A binder to this site on enamine/imine deaminase has to accommodate two kinds of chemistry side by side: a strand and loops rich in polar groups, and a helix on which leucines sit among charged residues. Mutants of a 121-residue nanobody against this surface were compared in turn with the current lead, the best design up to that point. All structures and changes in binding described here were computed, and none was measured.

Target sequence: MSQSDIQKYNTNEVMSAVTVFNHTVYLSGQVPNNTSLDIEGQTKEVLAKIDELLALANTDKSRLLSASLFIKNLDDFKTVNAIWIDWMQGHQTPSRATIQADLVNPDWLIEIAVIAAEK

Starting nanobody: QVQLVETGGGLVQPGGSLRLSCTASGFTIVLFAMNWVRQAPGKGLEWLSSILFGFYGLTYADSVKGRFTISRDNAKNTLYLQMNSLQPDDTAVYFCARAIKINNKRRLSYWGQGTQVTVSS

Here is the predicted structure of the unmutated complex.
Amino acid sequence: MSQSDIQKYNTNEVMSAVTVFNHTVYLSGQVPNNTSLDIEGQTKEVLAKIDELLALANTDKSRLLSASLFIKNLDDFKTVNAIWIDWMQGHQTPSRATIQADLVNPDWLIEIAVIAAEK
Amino acid sequence: QVQLVETGGGLVQPGGSLRLSCTASGFTIVLFAMNWVRQAPGKGLEWLSSILFGFYGLTYADSVKGRFTISRDNAKNTLYLQMNSLQPDDTAVYFCARAIKINNKRRLSYWGQGTQVTVSS
Repeated sequence: MSQSDIQKYNTNEVMSAVTVFNHTVYLSGQVPNNTSLDIEGQTKEVLAKIDELLALANTDKSRLLSASLFIKNLDDFKTVNAIWIDWMQGHQTPSRATIQADLVNPDWLIEIAVIAAEK
Repeated sequence: QVQLVETGGGLVQPGGSLRLSCTASGFTIVLFAMNWVRQAPGKGLEWLSSILFGFYGLTYADSVKGRFTISRDNAKNTLYLQMNSLQPDDTAVYFCARAIKINNKRRLSYWGQGTQVTVSS
């Protein structure tokens, strides 16, 4: 019963990129692809990946419930927020937390994990 | 539009090496399972290797294990196959492919046009 009602997309030995259960969509934390980009470029890449994975689960950012942001440098917070505001423009914002943390790869400036509702 | 373009094929002597490239557009390669497959003359498709979402999960067919290495450059949105110790039986058209999920089964549905590898003296 429980295994048939949990859907997973793009799974590896460690995690699934997307997990869907009880009308709720969970994304693994998203990190930048091109680590030579500055915080603006890295943030935009992360948000674009979130858009792509939400679409894979037949939902979008209008359905976001929760977002956890992990930033390497506190000085980047204003820039990250400006990009987030533009990205969320026209949609209701989710619950959100932002913390400073060193990330697993020192060249990652940002990681974002989100939870969304199904459409 | 989803598009995959393979390059790097050619003629090589037995024991030689080649590196194939597959550049993706229209999607973010690191978010999906990506595959190399080949088709030798007069034969069906043979799966060779997969790289799973993220940095975890590399798999190889027994026929190429130890000789072929799959890798990915996420910044360039490009998949690679490093082929060493090539033998005449490796002669084939090589394709990269993205897996999709249909009815809880994975199928390779987005394909490149392929690149020819010929191993001969």

Residues are numbered sequentially along each chain, without an antibody numbering scheme. In the starting model, the binder's CDR1 lay against the target helix at K49, E52, L53 and L56, its CDR2 met the target segment from N10 to A17, and its framework touched target N33 and N34.

After F53R, the binder was predicted to hold the target far more loosely than the starting design did. The CDR2 phenylalanine had rested against target N10, N12, M15, S16 and A17, with a backbone hydrogen bond to N12. The mutant could not be placed reliably, so its contacts were unknown, but a flexible, charged side chain was plausibly a poor replacement for the flat ring.

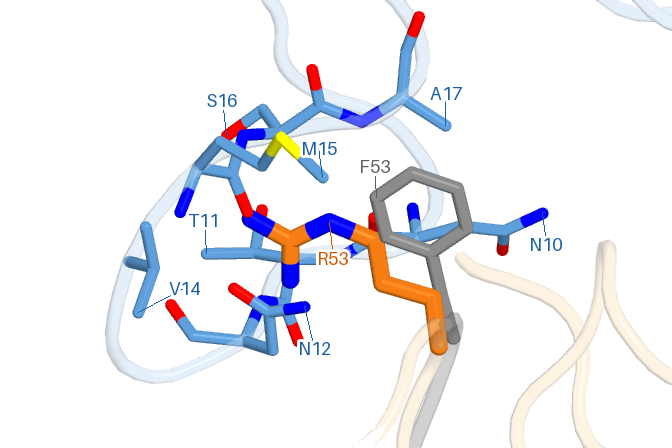
F53R is shown with the mutant laid onto the earlier pose near target N10 to N12 and V14 to A17, with the old side chain gray, the new one orange and target residues blue. The close-ups each come from a single predicted structure, whose polar contacts are dashed; the text goes by what most predictions agree on, which may be fewer bonds.

The verdict on Y56G was greatly improved predicted binding. The CDR2 tyrosine had lain against target N12 and V14, whereas glycine only grazed N12 and E13, and the neighbouring binder G57 gained a backbone hydrogen bond to target E13. Removing the ring may have let the main chain settle closer to the target loop. This mutant became the current lead.

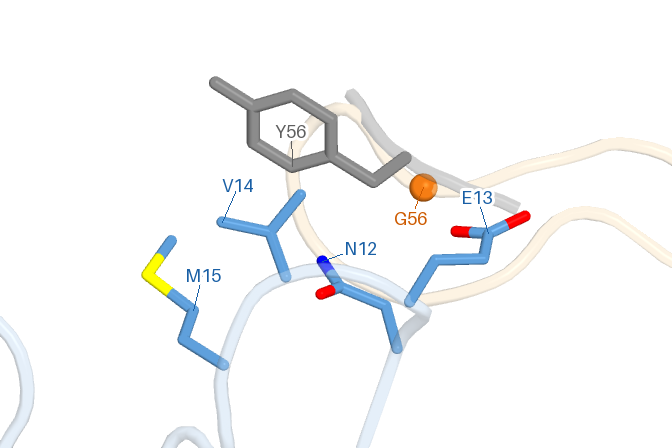
Y56G is shown beside target N12, E13, V14 and M15.

Mutant L52G+K101Q gave a gain in predicted affinity and was carried forward. In CDR2, glycine gave up the leucine's contact with target N12, while in CDR3, glutamine kept the lysine's backbone hydrogen bonds to target N10. These contacts did not explain the gain, and neither substitution could be credited separately.

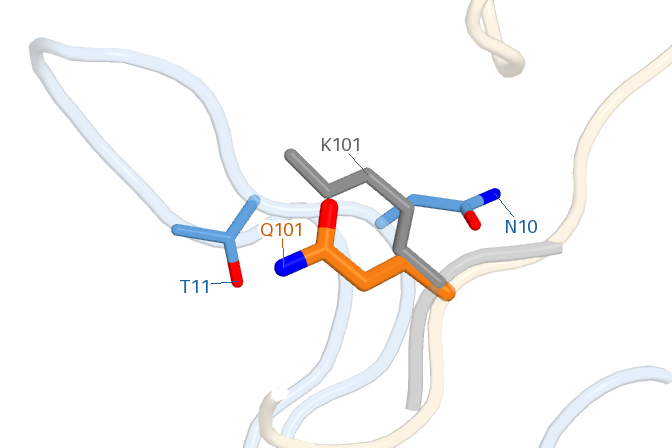
K101Q is shown beside target N10 and T11.

With V30S, the modelled binder held on about as tightly as the current lead. The CDR1 valine had only brushed target N33 and K49. Serine formed a hydrogen bond to N33, and binder T28 came to rest against target K49. The new bond may merely have repaid the cost of taking polar groups out of water, and the lead was unchanged.

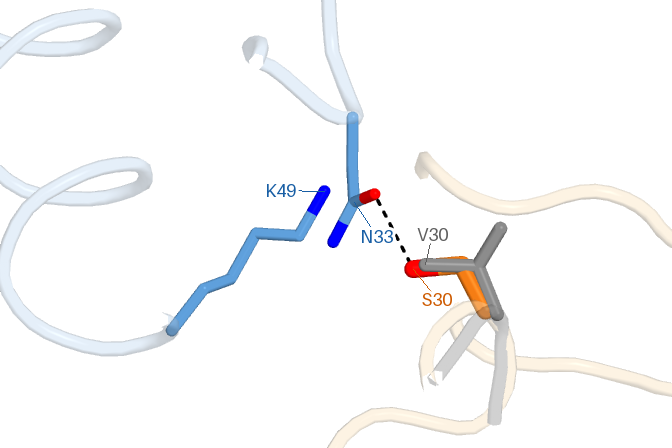
V30S is shown with target N33 and K49.

For R106E, the computed verdict was unchanged binding. Neither residue made a lasting target contact from this CDR3 position, which probably explained why charge reversal was tolerated. Binder Q101 gained a hydrogen bond to the backbone of target T11 without evident benefit, and the substitution was not kept.

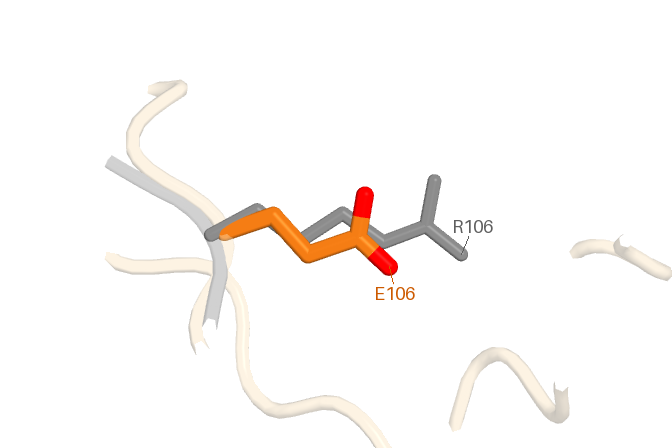
R106E is shown with no target residue close enough to be drawn.

Mutant F27R showed a loss of predicted affinity. Arginine at this CDR1 position lay against target E52, which phenylalanine had scarcely reached, but binder N74 lost its contact with target N33. Although the charges were complementary, removing the ring may have disturbed how CDR1 and the adjacent framework were seated.

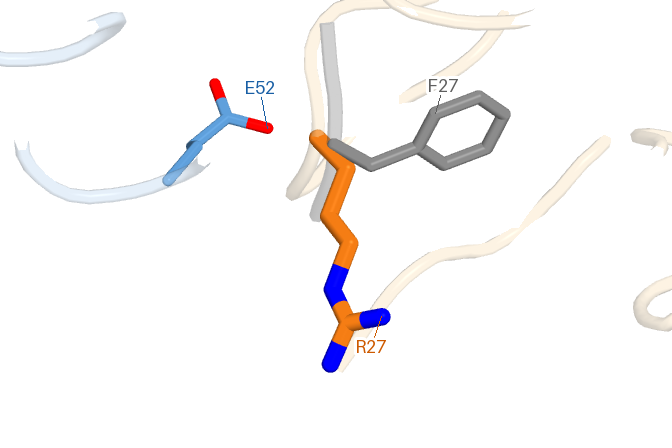
F27R is shown beside target E52.

After V30T+Q101S, the binder was expected to grip about as firmly as the current lead, which stayed in place. Threonine both touched and hydrogen-bonded to target N33, and binder T28 again met target K49. Serine kept the main-chain bonds of position 101 and added bonds to the backbone of target N10 and T11. Extra polar contacts again brought no apparent advantage.

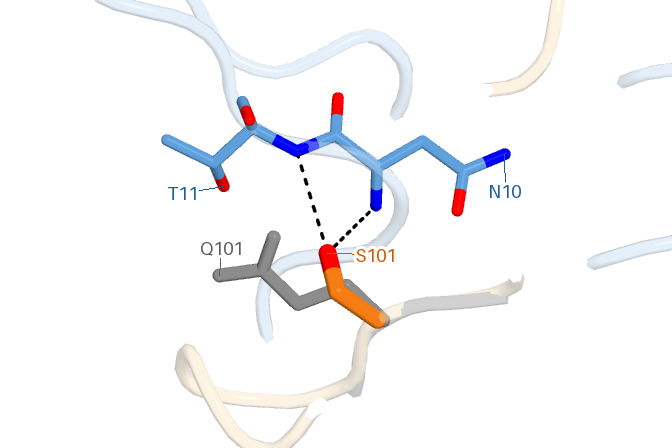
Q101S is shown with target N10 and T11.

The verdict on F55L+G57K+I100H was reduced predicted binding. Binder F55 had lain against target W108 and binder I100 against target L56, but leucine only skimmed target N12 and histidine hardly reached L56. Lysine kept the backbone bond to target E13 and added packing there, while binder Q101 lost a backbone bond to target N10. Poorer hydrophobic contact was a likely cause, though no substitution was isolated.

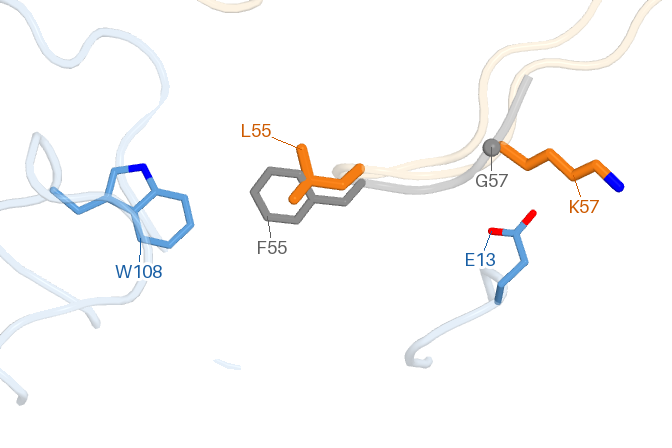
F55L and G57K are shown with target E13 and W108.

Mutant F53R+Q101S lost predicted affinity. Arginine hydrogen-bonded to the backbone of target N10 and M15, but lacked the ring's packing against T11, M15 and S16, and binder F32 parted from target L56. Serine preserved the bonds to target N10 and added to them. Since Q101S had been tolerated alongside V30T and F53R had been harmful alone, arginine was the likelier cause.

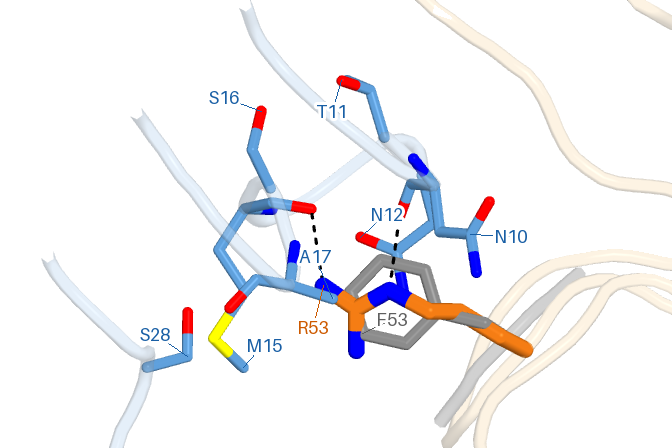
F53R is shown among target N10 to N12, M15 to A17 and S28.

After F32L+F53I, the modelled hold was far looser than that of the current lead. In CDR1, leucine lost the phenylalanine's contact with target L56 and only grazed target N10. Isoleucine retained much of the contact at position 53 but no longer reached target T11 or S16. Hydrophobicity alone seemed insufficient to replace these rings, although their separate shares were unresolved.

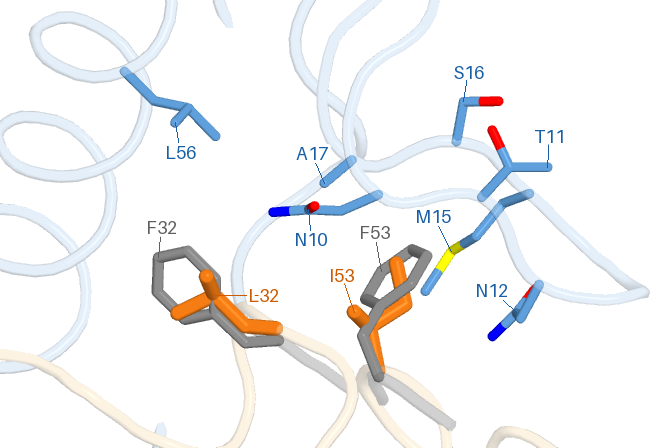
F53I and F32L are shown with target N10 to N12, M15 to A17 and L56.

For V30S+L58T+S109D, the computed verdict was improved binding, and this mutant became the current lead. Serine again replaced the valine's glancing contacts with a hydrogen bond to target N33. Binder positions 58 in CDR2 and 109 in CDR3 had no persistent target contact before or after. Because V30S alone had been neutral, the other substitutions or the combination presumably mattered, in a way the contacts did not reveal.

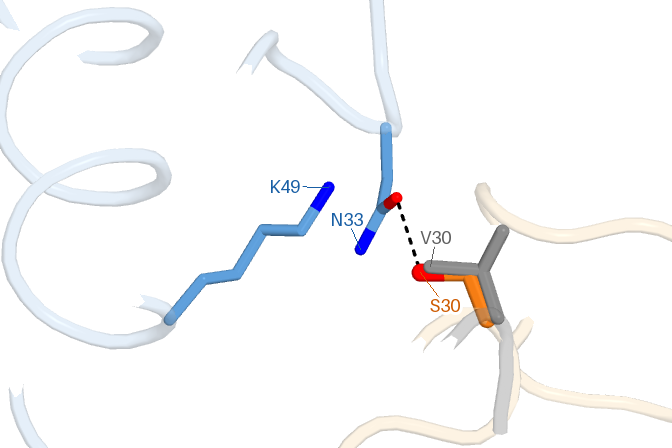
V30S is shown beside target N33 and K49.

Mutant S30T+Q101S+R107Y was on a par with the current lead in predicted affinity and was not adopted. Threonine kept the bond to target N33 and added packing, while serine added bonds to the backbone of target N10 and T11. Binder position 107 in CDR3 engaged the target with neither side chain. The result echoed that of V30T+Q101S.

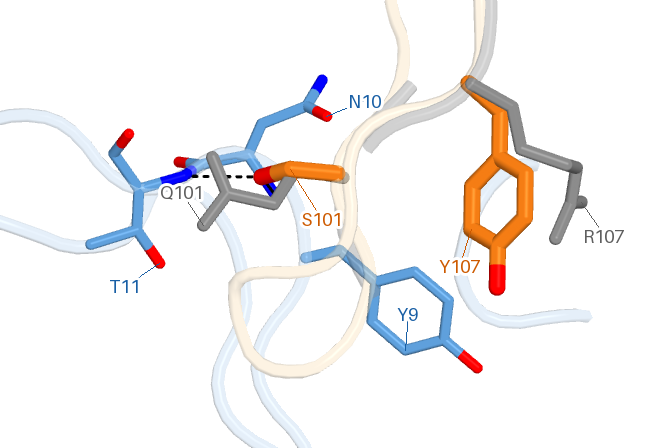
Q101S and R107Y are shown with target Y9, N10 and T11.

After G57N+I100D, the binder was predicted to hold on far more weakly. Aspartate lost the isoleucine's contact with target L56, as might be expected of a charge facing a leucine. Position 57 exchanged its backbone bond to target E13 for hydrogen bonds to target H91 and the backbone of Q89. These partners lay outside the original site, suggesting that the binder had shifted.

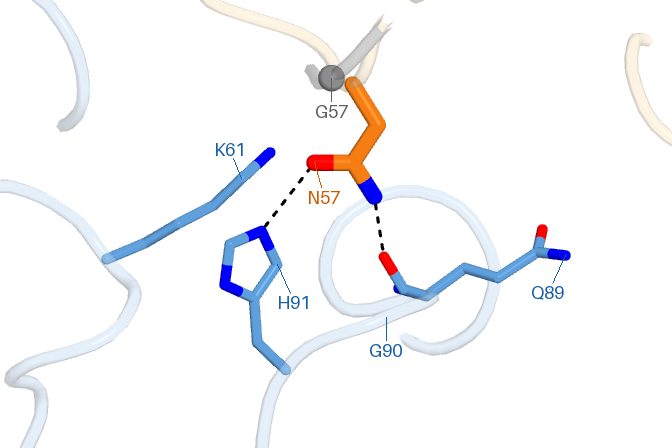
G57N is shown near target K61, Q89, G90 and H91, with the old binder laid onto the new pose.

The verdict on N103F was weaker predicted binding. This CDR3 position kept its main-chain pairing with target K8, but the asparagine's additional hydrogen bond to the K8 backbone disappeared. The ring instead lay against target Q7, which apparently did not compensate for the loss of a polar partner at the strand.

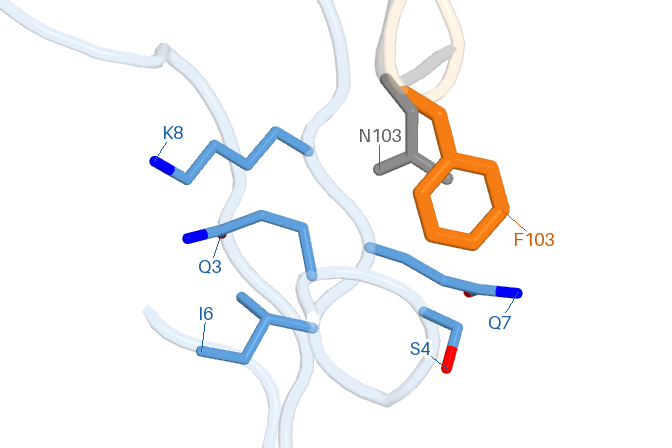
N103F is shown with target Q3, S4, I6, Q7 and K8.

Mutant F53M+G57K+Q101Y fell in predicted affinity. Methionine kept the backbone bond to target N12, but its packing shrank to N10 alone, and binder F55 lost contact with target W108. Lysine formed a salt bridge with target E13 in place of the backbone bond, while tyrosine preserved the bonds to target N10. Lost aromatic packing may have outweighed the new charge pair.

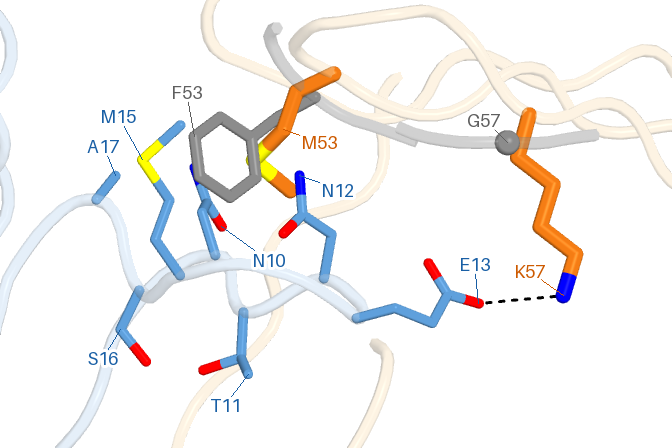
F53M and G57K are shown with target N10 to E13 and M15 to A17.

With T28D+F55M+Q101H, the modelled binder held the target more loosely than the current lead did. In CDR1, aspartate kept the backbone bond to target E52 but lost the threonine's side-chain bond, and methionine gave up the contact with target W108. Histidine retained the bonds to target N10. New hydrogen bonds from binder D28 to target N33 and from binder S30 to target K49 did not rescue the mutant, and repulsion between the aspartate and target E52 may have contributed.

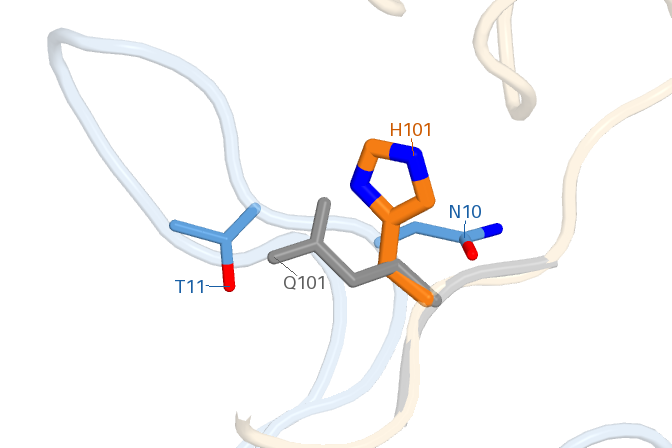
Q101H is shown beside target N10 and T11.

For L31F, the computed verdict was reduced binding. Phenylalanine kept the CDR1 leucine's contacts with target N10, K49, E52 and L53 and also reached Q30. However, binder S30 lost its bond to target N33, and binder I100 left target L56. The larger ring may have wedged neighbouring parts of the interface apart.

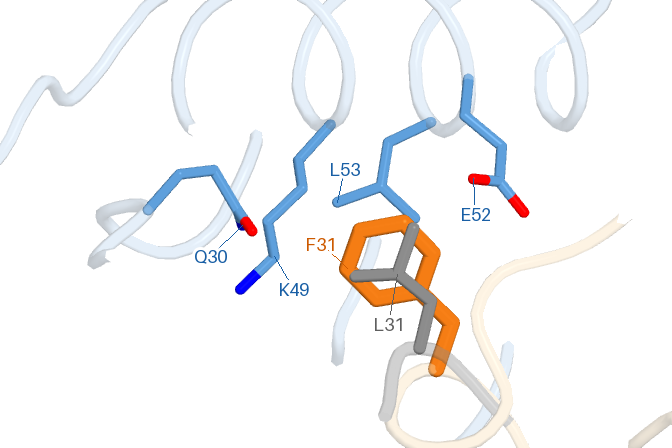
L31F is shown among target Q30, K49, E52 and L53.

Mutant F32V+F53S+G56A suffered a large loss of predicted affinity. Valine no longer reached target L56, and serine replaced the ring's broad packing with a side-chain hydrogen bond to target N12. Alanine made fuller contact with N12 than glycine had. As with F32L+F53I, removal of both rings was the probable cause, though a cost from alanine could not be excluded.

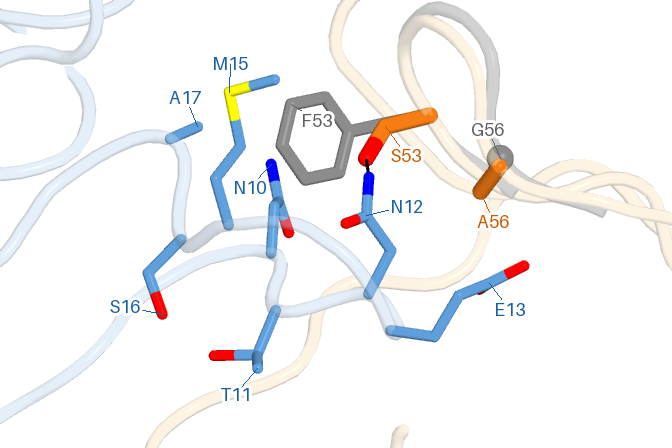
F53S and G56A are shown with target N10 to E13 and M15 to A17.

After Q101V+N103T, the binder was expected to hold on less tightly than the current lead. Both CDR3 positions kept their hydrogen bonds, to target N10 and K8 respectively, and binder F32 gained contact with target N10. The contacts therefore did not account for the loss.

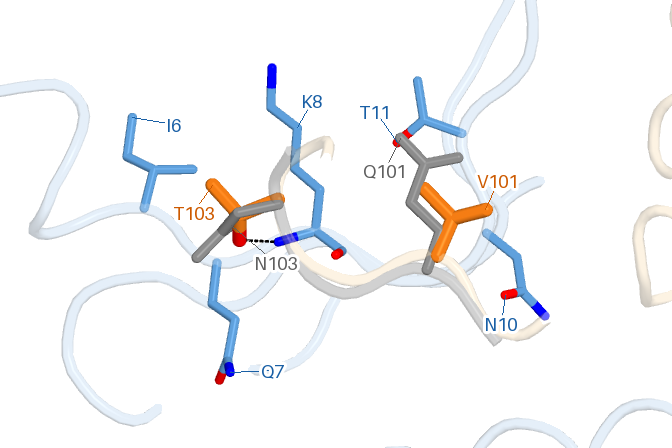
Q101V and N103T are shown with target I6, Q7, K8, N10 and T11.

The best design overall carried V30S+L52G+Y56G+L58T+K101Q+S109D and was predicted to bind far better than the starting nanobody.

Final sequence: QVQLVETGGGLVQPGGSLRLSCTASGFTISLFAMNWVRQAPGKGLEWLSSIGFGFGGTTYADSVKGRFTISRDNAKNTLYLQMNSLQPDDTAVYFCARAIQINNKRRLDYWGQGTQVTVSS

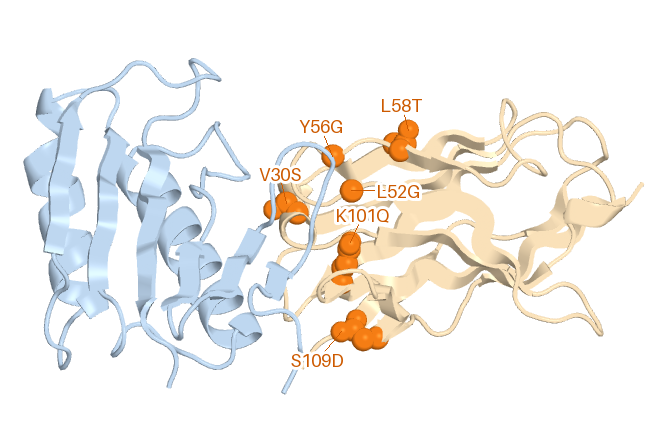
The whole final complex is shown with the target pale blue, the binder pale orange and the side chains that differ from the start as orange spheres.

Taken together, the predictions favored a binder that combined well-fitted hydrophobic side chains with main-chain hydrogen bonds. The clearest preference was for phenylalanine at binder position 53, spread over target N10 to N12 and M15 to A17, since every mutant that replaced it fared worse. At the target helix, leucine was preferred to phenylalanine at binder position 31. Combined mutants gave less direct support for keeping binder F32 and I100 against target L56, binder F55 against target W108, and the hydroxyl of binder T28 at target E52.

Among the polar contacts, the predictions favored glycine at binder position 56, with the backbone of binder G57 bonded to target E13, and a CDR3 whose main chain paired with target N10 and K8 through binder Q101 and N103. Serine appeared acceptable at binder position 101, as did valine, serine or threonine at position 30. The changes to avoid were arginine at binder positions 27 and 53, phenylalanine at 31 and 103, and probably aspartate at 28 and 100. An added hydrogen bond or salt bridge was no assurance of better predicted binding, particularly when packing by binder F32, F53, F55 or I100 was lost at the same time.